The binder covered a surface of a BolA family transcriptional regulator from Nitrospirota that runs from a helical face to a neighbouring strand. The helical part offers exposed leucines, a histidine, a tyrosine and a methionine, while arginines, a glutamate and a lysine add charge to the site.

Target sequence: MRVMITSDMLTDYIRRAIPDAKVSVTDRTGTMDHFSIRVVSDLFKGKNLLDRHRLIYNALDEPMKDGRIHALEIKAETTDGF

Starting binder: QNYPPVDFEDPKNRAKLDEYVSIVRRTEASPAERREMLESMRQNLMEEFKVDVSYEAFEEQIMRMAAQ

Folding the sequences together gives this model.
């Protein structure tokens, strides 16, 4: 039986890599493997959309590789909304 | 800049292409967001490997690989 990933676990993974992150998680499908996440951090300043996505994917590498996450919709913003 | 055309079979850039394909497969993005990411990927590939590729050819290749 595979243990599902929770919103708290997603947040913990992200904050390990992005310590100031404020994270909002939605289970898009009710299956606990397709998520919309909003991540707010000043670490994203000066980074384009691709690089912001890569940071988040790298932080979530373990649950991606073991299948707990199948797909993500990502909103990565700075604290002033950019 | 007169970089040679990309060779998508060149193992030199394979790890980078595989990374891009993985991102495309796993990201649920709007059409505008996907275009922006693909353009950034294309620019990065051209700059790192000193190759030339149009957006259309790059998009076609990445999306074909992602669909496999």
């Amino acid at each position: 039986m595979r243990v599902m990933i929770t919103s708290d676990m997603l947040t913990d993974y992200i904050r390990r890599a992005i310590p100031d992150a404020k994270v909002s998680v939605t289970d898009r499908t009710g299956t606990m493997d397709h998520f919309s996440i909003r991540v707010v951090s000043d670490l994203f300043k000066g980074k384009n959309l691709l690089d912001r996505h890569r940071l988040i994917y790298n932080a979530l590498d373990e649950p991606m590789k073991d299948g707990r996450i199948h797909a993500l919709e990502i909103k990565a913003e700075t604290t002033d909304g950019f | 800049q007169n970089y040679p055309p990309v060779d998508f079979e060149d193992p030199k850039n394979r790890a980078k292409l595989d990374e891009y394909v993985s991102i495309v497969r796993r990201t649920e993005a709007s059409p505008a967001e996907r275009r922006e990411m693909l353009e950034s990927m294309r620019q990065n590939l051209m700059e790192e490997f000193k190759v030339d590729v149009s957006y259309e050819a790059f998009e076609e290749q990445i999306m074909r690989m992602a669909a496999q």

This 68-residue minibinder met the target with its first two helices and the loop between them. Every structure and outcome here reflects a computed view of the interface, and none was measured in the lab.

## Trial 1: E19T

Binder E19, in helix 1, formed a salt bridge with target R54. If the binder took on E19T, its engagement with the target was predicted to be severely impaired. The variant could not be placed reliably on the target. Threonine is short and neutral, so losing the charge pair was the likely cause.

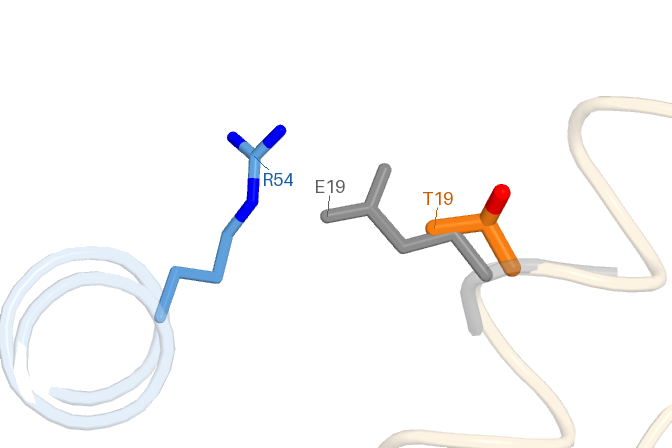
E19T overlaid on the earlier pose near target R54, with the old side chain gray, the new one orange and target residues blue. These views use one predicted model apiece and draw its polar contacts as dashes; the text counts only contacts that most of the models share.

## Trial 2: M37L

In helix 2, binder M37 lay against target L49, L50 and H53. With M37L, predicted affinity rose sharply, and this became the running best. Leucine kept L49 and H53 but gave up L50. The gain perhaps came from a less flexible side chain that fitted this largely hydrophobic patch more neatly.

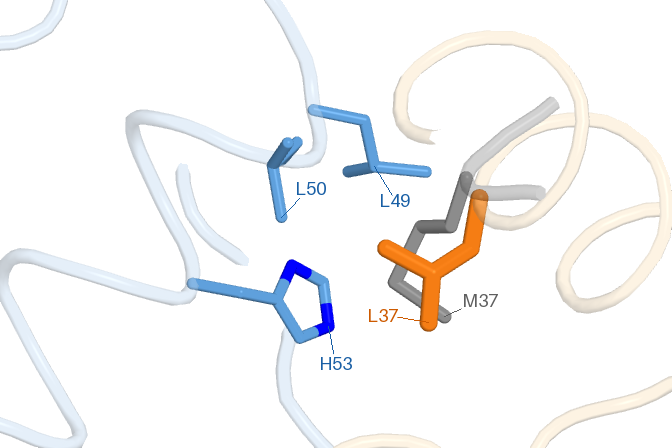
M37L with target L49, L50 and H53.

## Trial 3: I23K

Binder I23, in helix 1, rested against target Y57. Assuming the binder acquired I23K, the complex was expected to be far less stable. No dependable binding arrangement emerged, probably because lysine brought a charge into a sheltered hydrophobic contact.

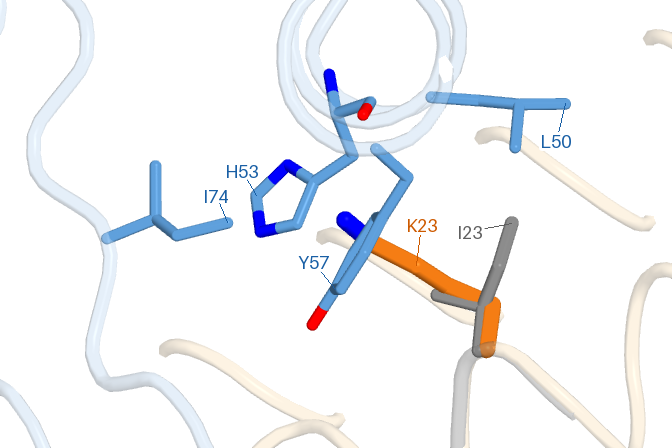
I23K overlaid on the earlier pose, with target L50, H53, Y57 and I74.

## Trial 4: Y20W

Binder Y20, in helix 1, only grazed target L50 and R54. If the binder took on Y20W, its modelled engagement was impaired. Tryptophan settled against L50, and binder E19 and L37 gained packing, but binder N44 lost its hydrogen bond to target R54. The larger ring may have disturbed the arrangement around that arginine.

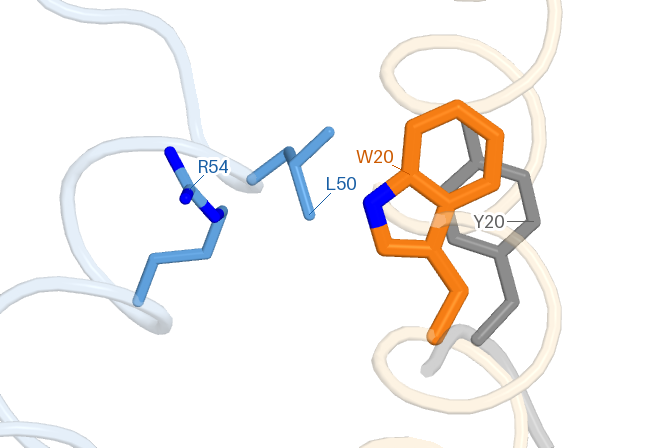
Y20W with target L50 and R54.

## Trial 5: E28I

In the binder's loop, E28 made a salt bridge with target R28, touched A71 and shared a backbone hydrogen bond with L72. Through E28I, predicted affinity rose, and the mutation joined M37L in the running best. Isoleucine kept the backbone bond and nestled against target R28, A71, L72 and E73. Covering the nonpolar parts of these residues was apparently worth more than the salt bridge.

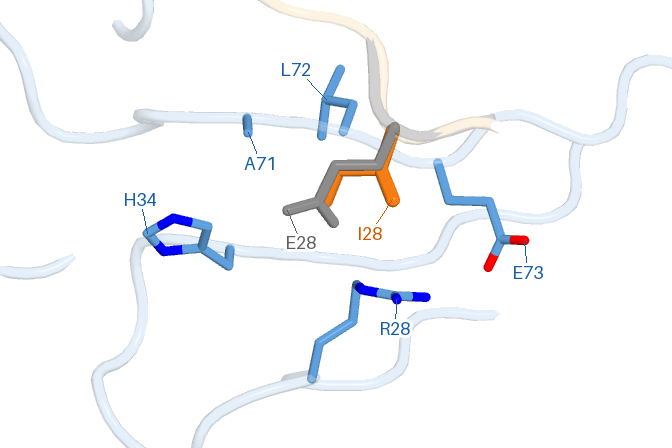
E28I with target R28, H34, A71, L72 and E73.

## Trial 6: I28F

Binder I28 now sat among target R28, A71, L72 and E73. Assuming the binder acquired I28F, the modelled complex was much less stable. Phenylalanine retained those contacts and reached target H34. Elsewhere, binder E36 met target L49, while binder S40 lost its hydrogen bond to the target's L50 backbone. Accommodating the ring may have shifted helix 2.

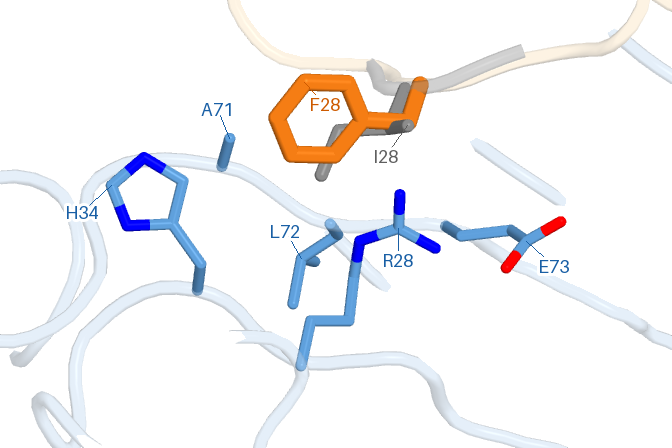
I28F with target R28, H34, A71, L72 and E73.

## Trial 7: E19Q

Binder E19 still paired with target R54 in the running best. If the binder took on E19Q, its engagement was predicted to weaken. Glutamine only brushed the arginine. Since it is about the size of glutamate, this pointed to the negative charge, which threonine had also lacked, as the useful feature.

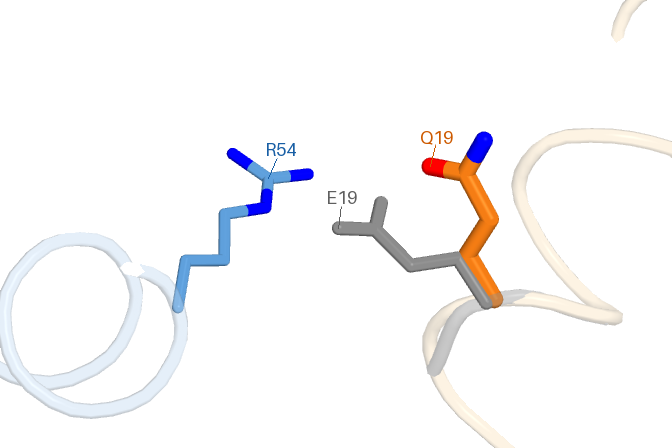
E19Q with target R54.

## Trial 8: M41V

Binder M41, in helix 2, leaned on target L50. With M41V, computed affinity fell. Valine still touched L50, and helix 1 gained packing against target L50 and R54, but binder S40 and N44 lost their hydrogen bonds to those residues. The shorter, branched side chain probably changed how the helices sat.

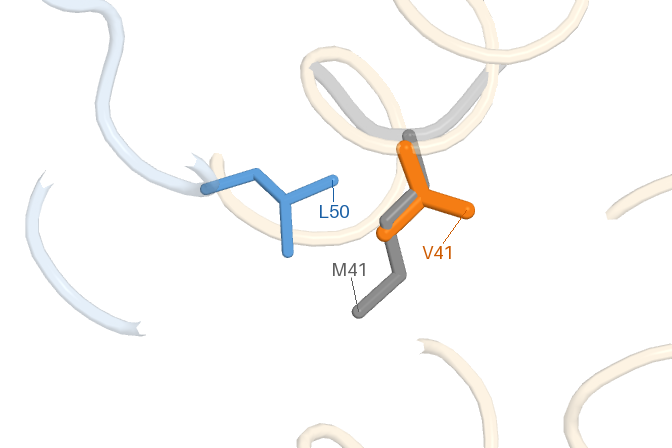
M41V with target L50.

## Trial 9: I28K

Binder I28 lay between target R28 and the strand from A71 to E73. Assuming the binder acquired I28K, the complex was predicted to be far less stable. Lysine kept the backbone bond and contact with R28, but lost the strand packing and put two positive charges together, both likely penalties. Binder S40 again lost its bond to target L50.

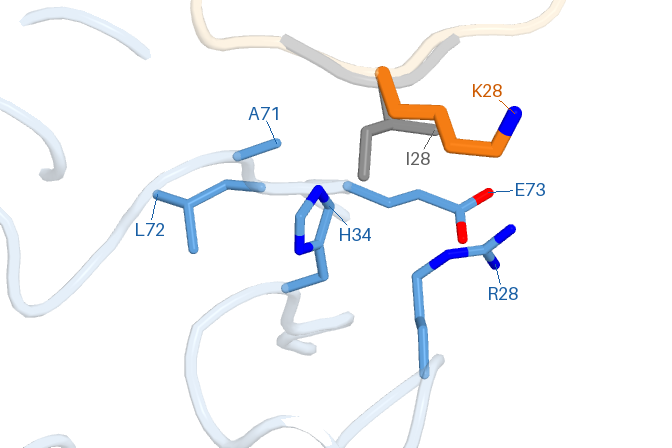
I28K with target R28, H34, A71, L72 and E73.

## Trial 10: T27E

Binder T27, in the loop, hydrogen-bonded to target Y57. If the binder took on T27E, its engagement was expected to suffer greatly. Glutamate bonded to both H53 and Y57 of the target and lay against the tyrosine, but binder R26 lost its packing and backbone hydrogen bond there. The longer, charged side chain seems to have gained contacts at its neighbour's expense.

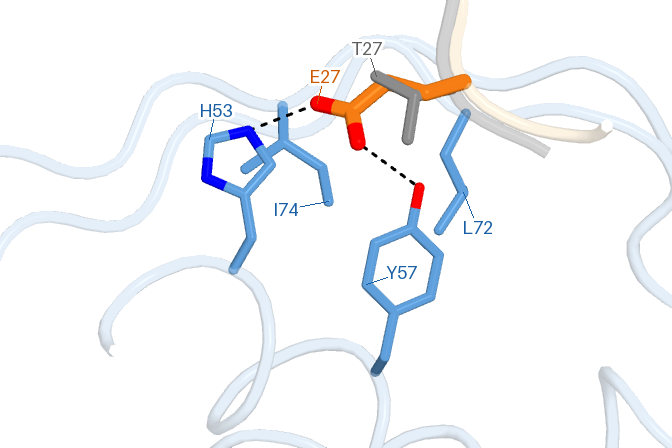
T27E with target H53, Y57, L72 and I74.

## Trial 11: E33W

Binder E33, in helix 2, formed a salt bridge with target K75 while lying near the negatively charged E73. Through E33W, predicted affinity fell steeply. Tryptophan contacted target L49 instead. Neither that contact nor relief from the like charge appeared to repay the lost salt bridge, and the added bulk may also have hurt.

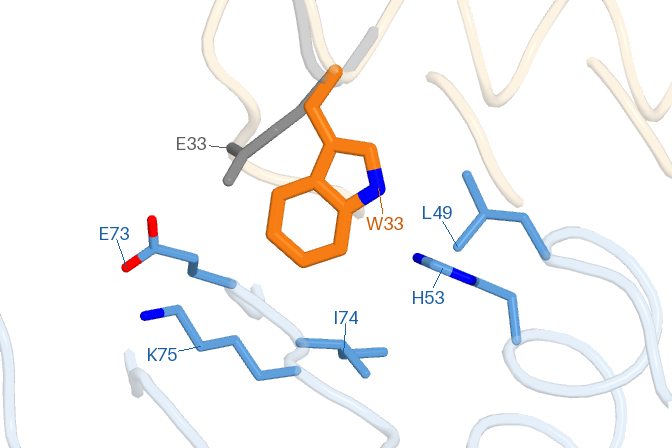
E33W with target L49, H53, E73, I74 and K75.

## Trial 12: K16L

Binder K16, in helix 1, held its positive charge close to target R54. Assuming the binder acquired K16L, the modelled complex was more stable, and the mutation was carried forward with M37L and E28I. Leucine itself scarcely reached R54, but binder E19 now lay against the arginine as well as pairing with it. Removing repulsion was the likely benefit.

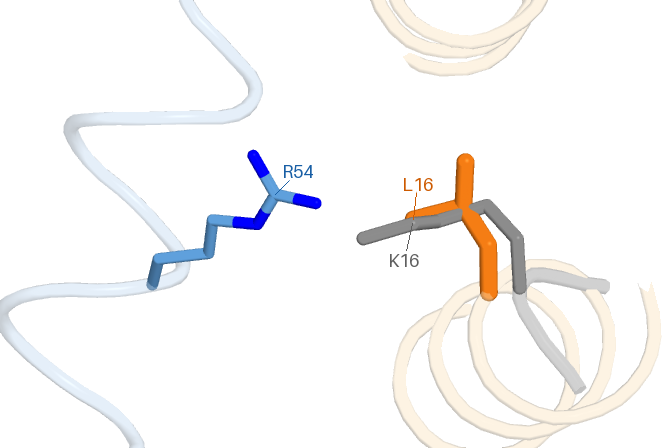
K16L with target R54.

## Trial 13: R26V

At the end of helix 1, binder R26 rested on target Y57 and M64, and its backbone hydrogen-bonded to Y57 and L72. If the binder took on R26V, its predicted engagement was impaired. Valine kept everything except the hydrogen bond to Y57. Its branching close to the main chain may have distorted the helix end.

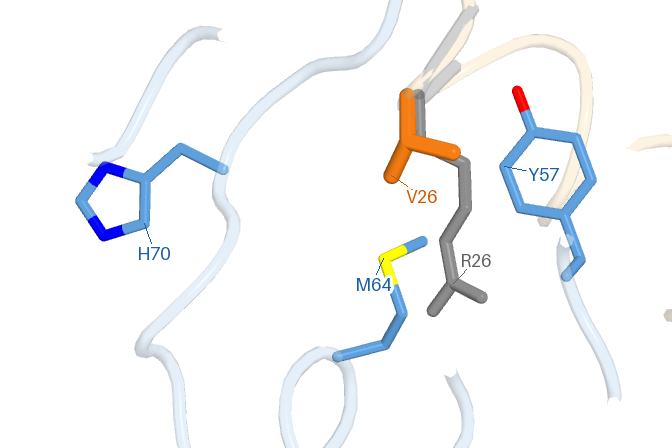
R26V with target Y57, M64 and H70.

## Trial 14: Y20W

In the running best, binder Y20 now lay against target L50. With Y20W in this background, computed affinity fell. Tryptophan held that contact, and others appeared, including a hydrogen bond from binder R26 to the target's I69 backbone. However, target R54 lost its packing with binder E19 and its bond to binder N44, again suggesting that the larger ring unsettled this region.

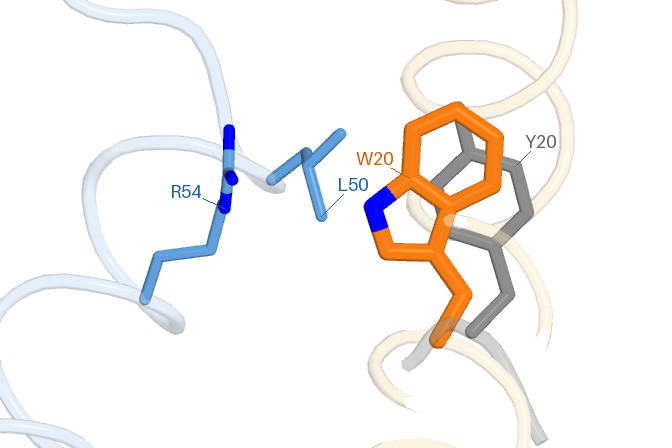
Y20W with target L50 and R54.

## Trial 15: M41V

Binder M41 still contacted target L50, with K16L now present. Assuming the binder acquired M41V, the complex was expected to be much less stable. Valine kept L50 and binder Y20 and I23 gained contacts, but target R54 lost the E19 packing and the N44 hydrogen bond. As before, the helices seemed to settle less favorably around a shorter side chain.

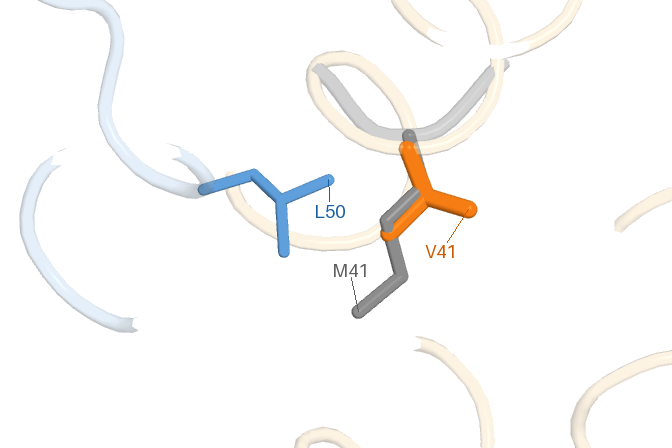
M41V with target L50.

## Trial 16: I28N

Binder I28 combined its backbone bond to target L72 with packing against R28 and the strand. If the binder took on I28N, its modelled engagement was badly impaired. Asparagine made only a glancing contact with target E73, and even the backbone bond disappeared. A small polar side chain presumably could not hold the loop against the strand.

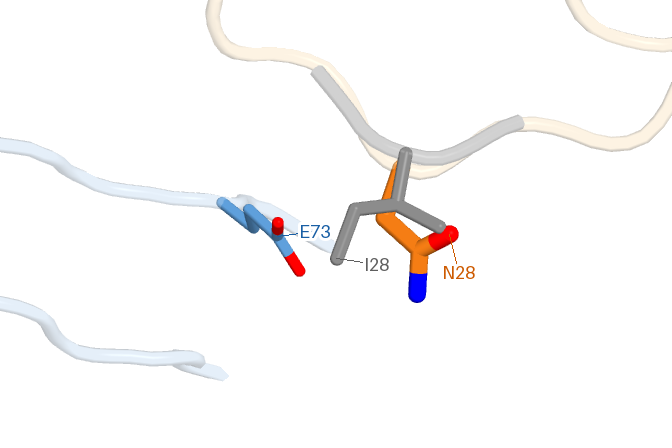
I28N near target E73, with the old binder overlaid on the new pose.

## Trial 17: T27V

Binder T27 offered its hydroxyl to target Y57, and T27V exchanged that group for a methyl. With this change, predicted affinity fell. Valine touched target H53, but the hydrogen bonds to Y57 from both position 27 and the binder's R26 backbone were gone. Together with T27E, this suggested that the position needs both small size and a hydrogen-bonding group.

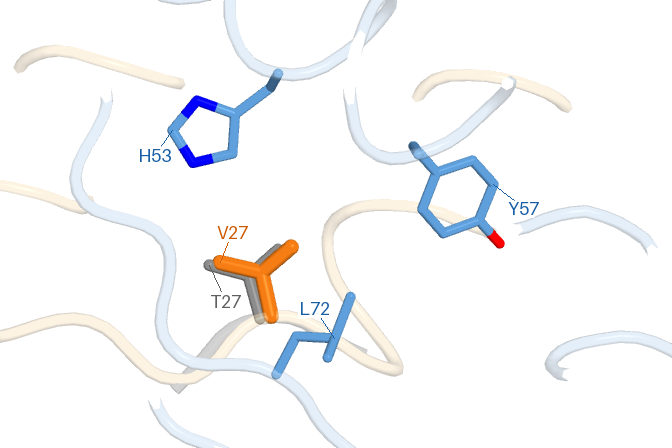
T27V with target H53, Y57 and L72.

## Trial 18: E36F

Binder E36, in helix 2, only skimmed target L49. Assuming the binder acquired E36F, the computed complex was less stable. Phenylalanine made no better contact with L49. Binder R26 gained a hydrogen bond to the target's I69 backbone, and binder N44 lost its bond to target R54, but the local contacts did not explain the decline.

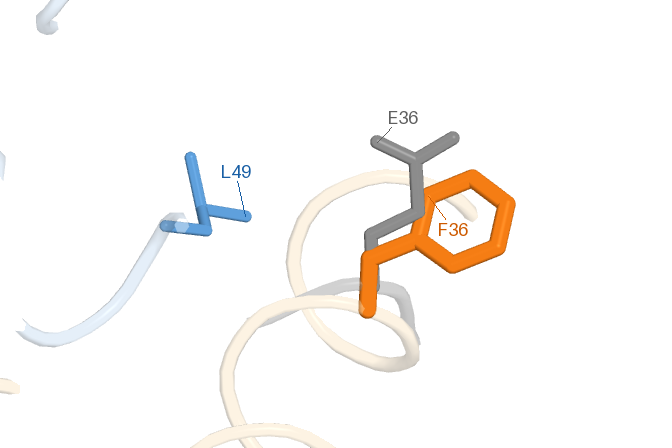
E36F with target L49.

## Trial 19: I28W

Binder I28 remained in contact with target R28, A71, L72 and E73. If the binder took on I28W, its engagement was predicted to weaken. Tryptophan kept R28 and the backbone bond but lost the strand packing. It cost less than the smaller phenylalanine had in an earlier background, so shape probably mattered here as well as size.

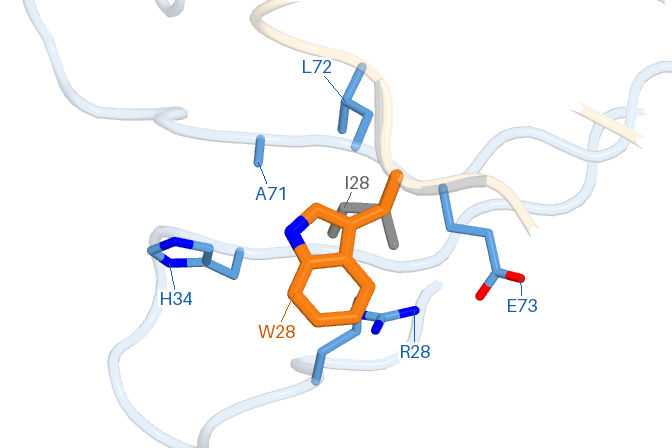
I28W with target R28, H34, A71, L72 and E73.

## What the target wants

The best design overall came from trial 12 and carried K16L, E28I and M37L. It was predicted to bind far better than the start, and its interface was modelled with confidence.

Final binder: QNYPPVDFEDPKNRALLDEYVSIVRRTIASPAERRELLESMRQNLMEEFKVDVSYEAFEEQIMRMAAQ

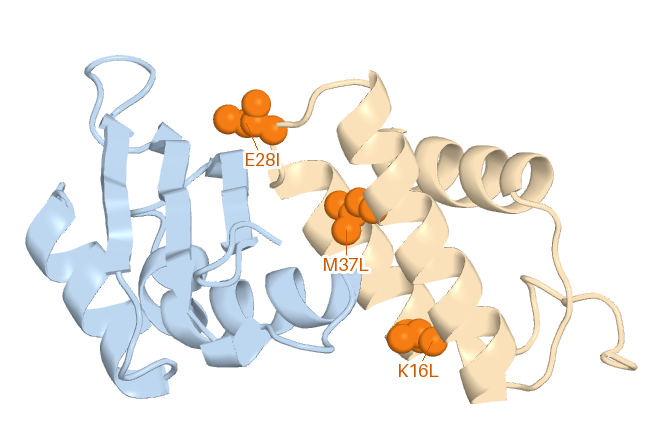
The whole final complex, with the target pale blue, the binder pale orange and the side chains from K16L, E28I and M37L as orange spheres.

In the binder's loop, the predictions favor backbone hydrogen bonds from positions 26 and 28 to target L72, supported by an isoleucine at 28 that fits between target R28 and the strand. Charged, polar and aromatic alternatives all did worse there. Threonine at 27 and arginine at 26 preserve the hydrogen bonds to target Y57.

On the target's helical face, they favor well-fitted hydrophobic side chains: binder I23 against Y57, L37 against L49 and H53, and the long M41, alongside Y20, against L50. Around these, they favor glutamates at binder positions 19 and 33 to pair with target R54 and K75, and an uncharged residue at 16. Binder S40 and N44 were never mutated, but their hydrogen bonds to target L50 and R54 often vanished in poorer variants and seem worth preserving.

The predictions argue against positive charge near target R28 or R54, a lysine at binder position 23, and a shortened side chain at 41. They also disfavor added aromatic bulk at 20, 28, 33 and 36, even where it creates new contacts.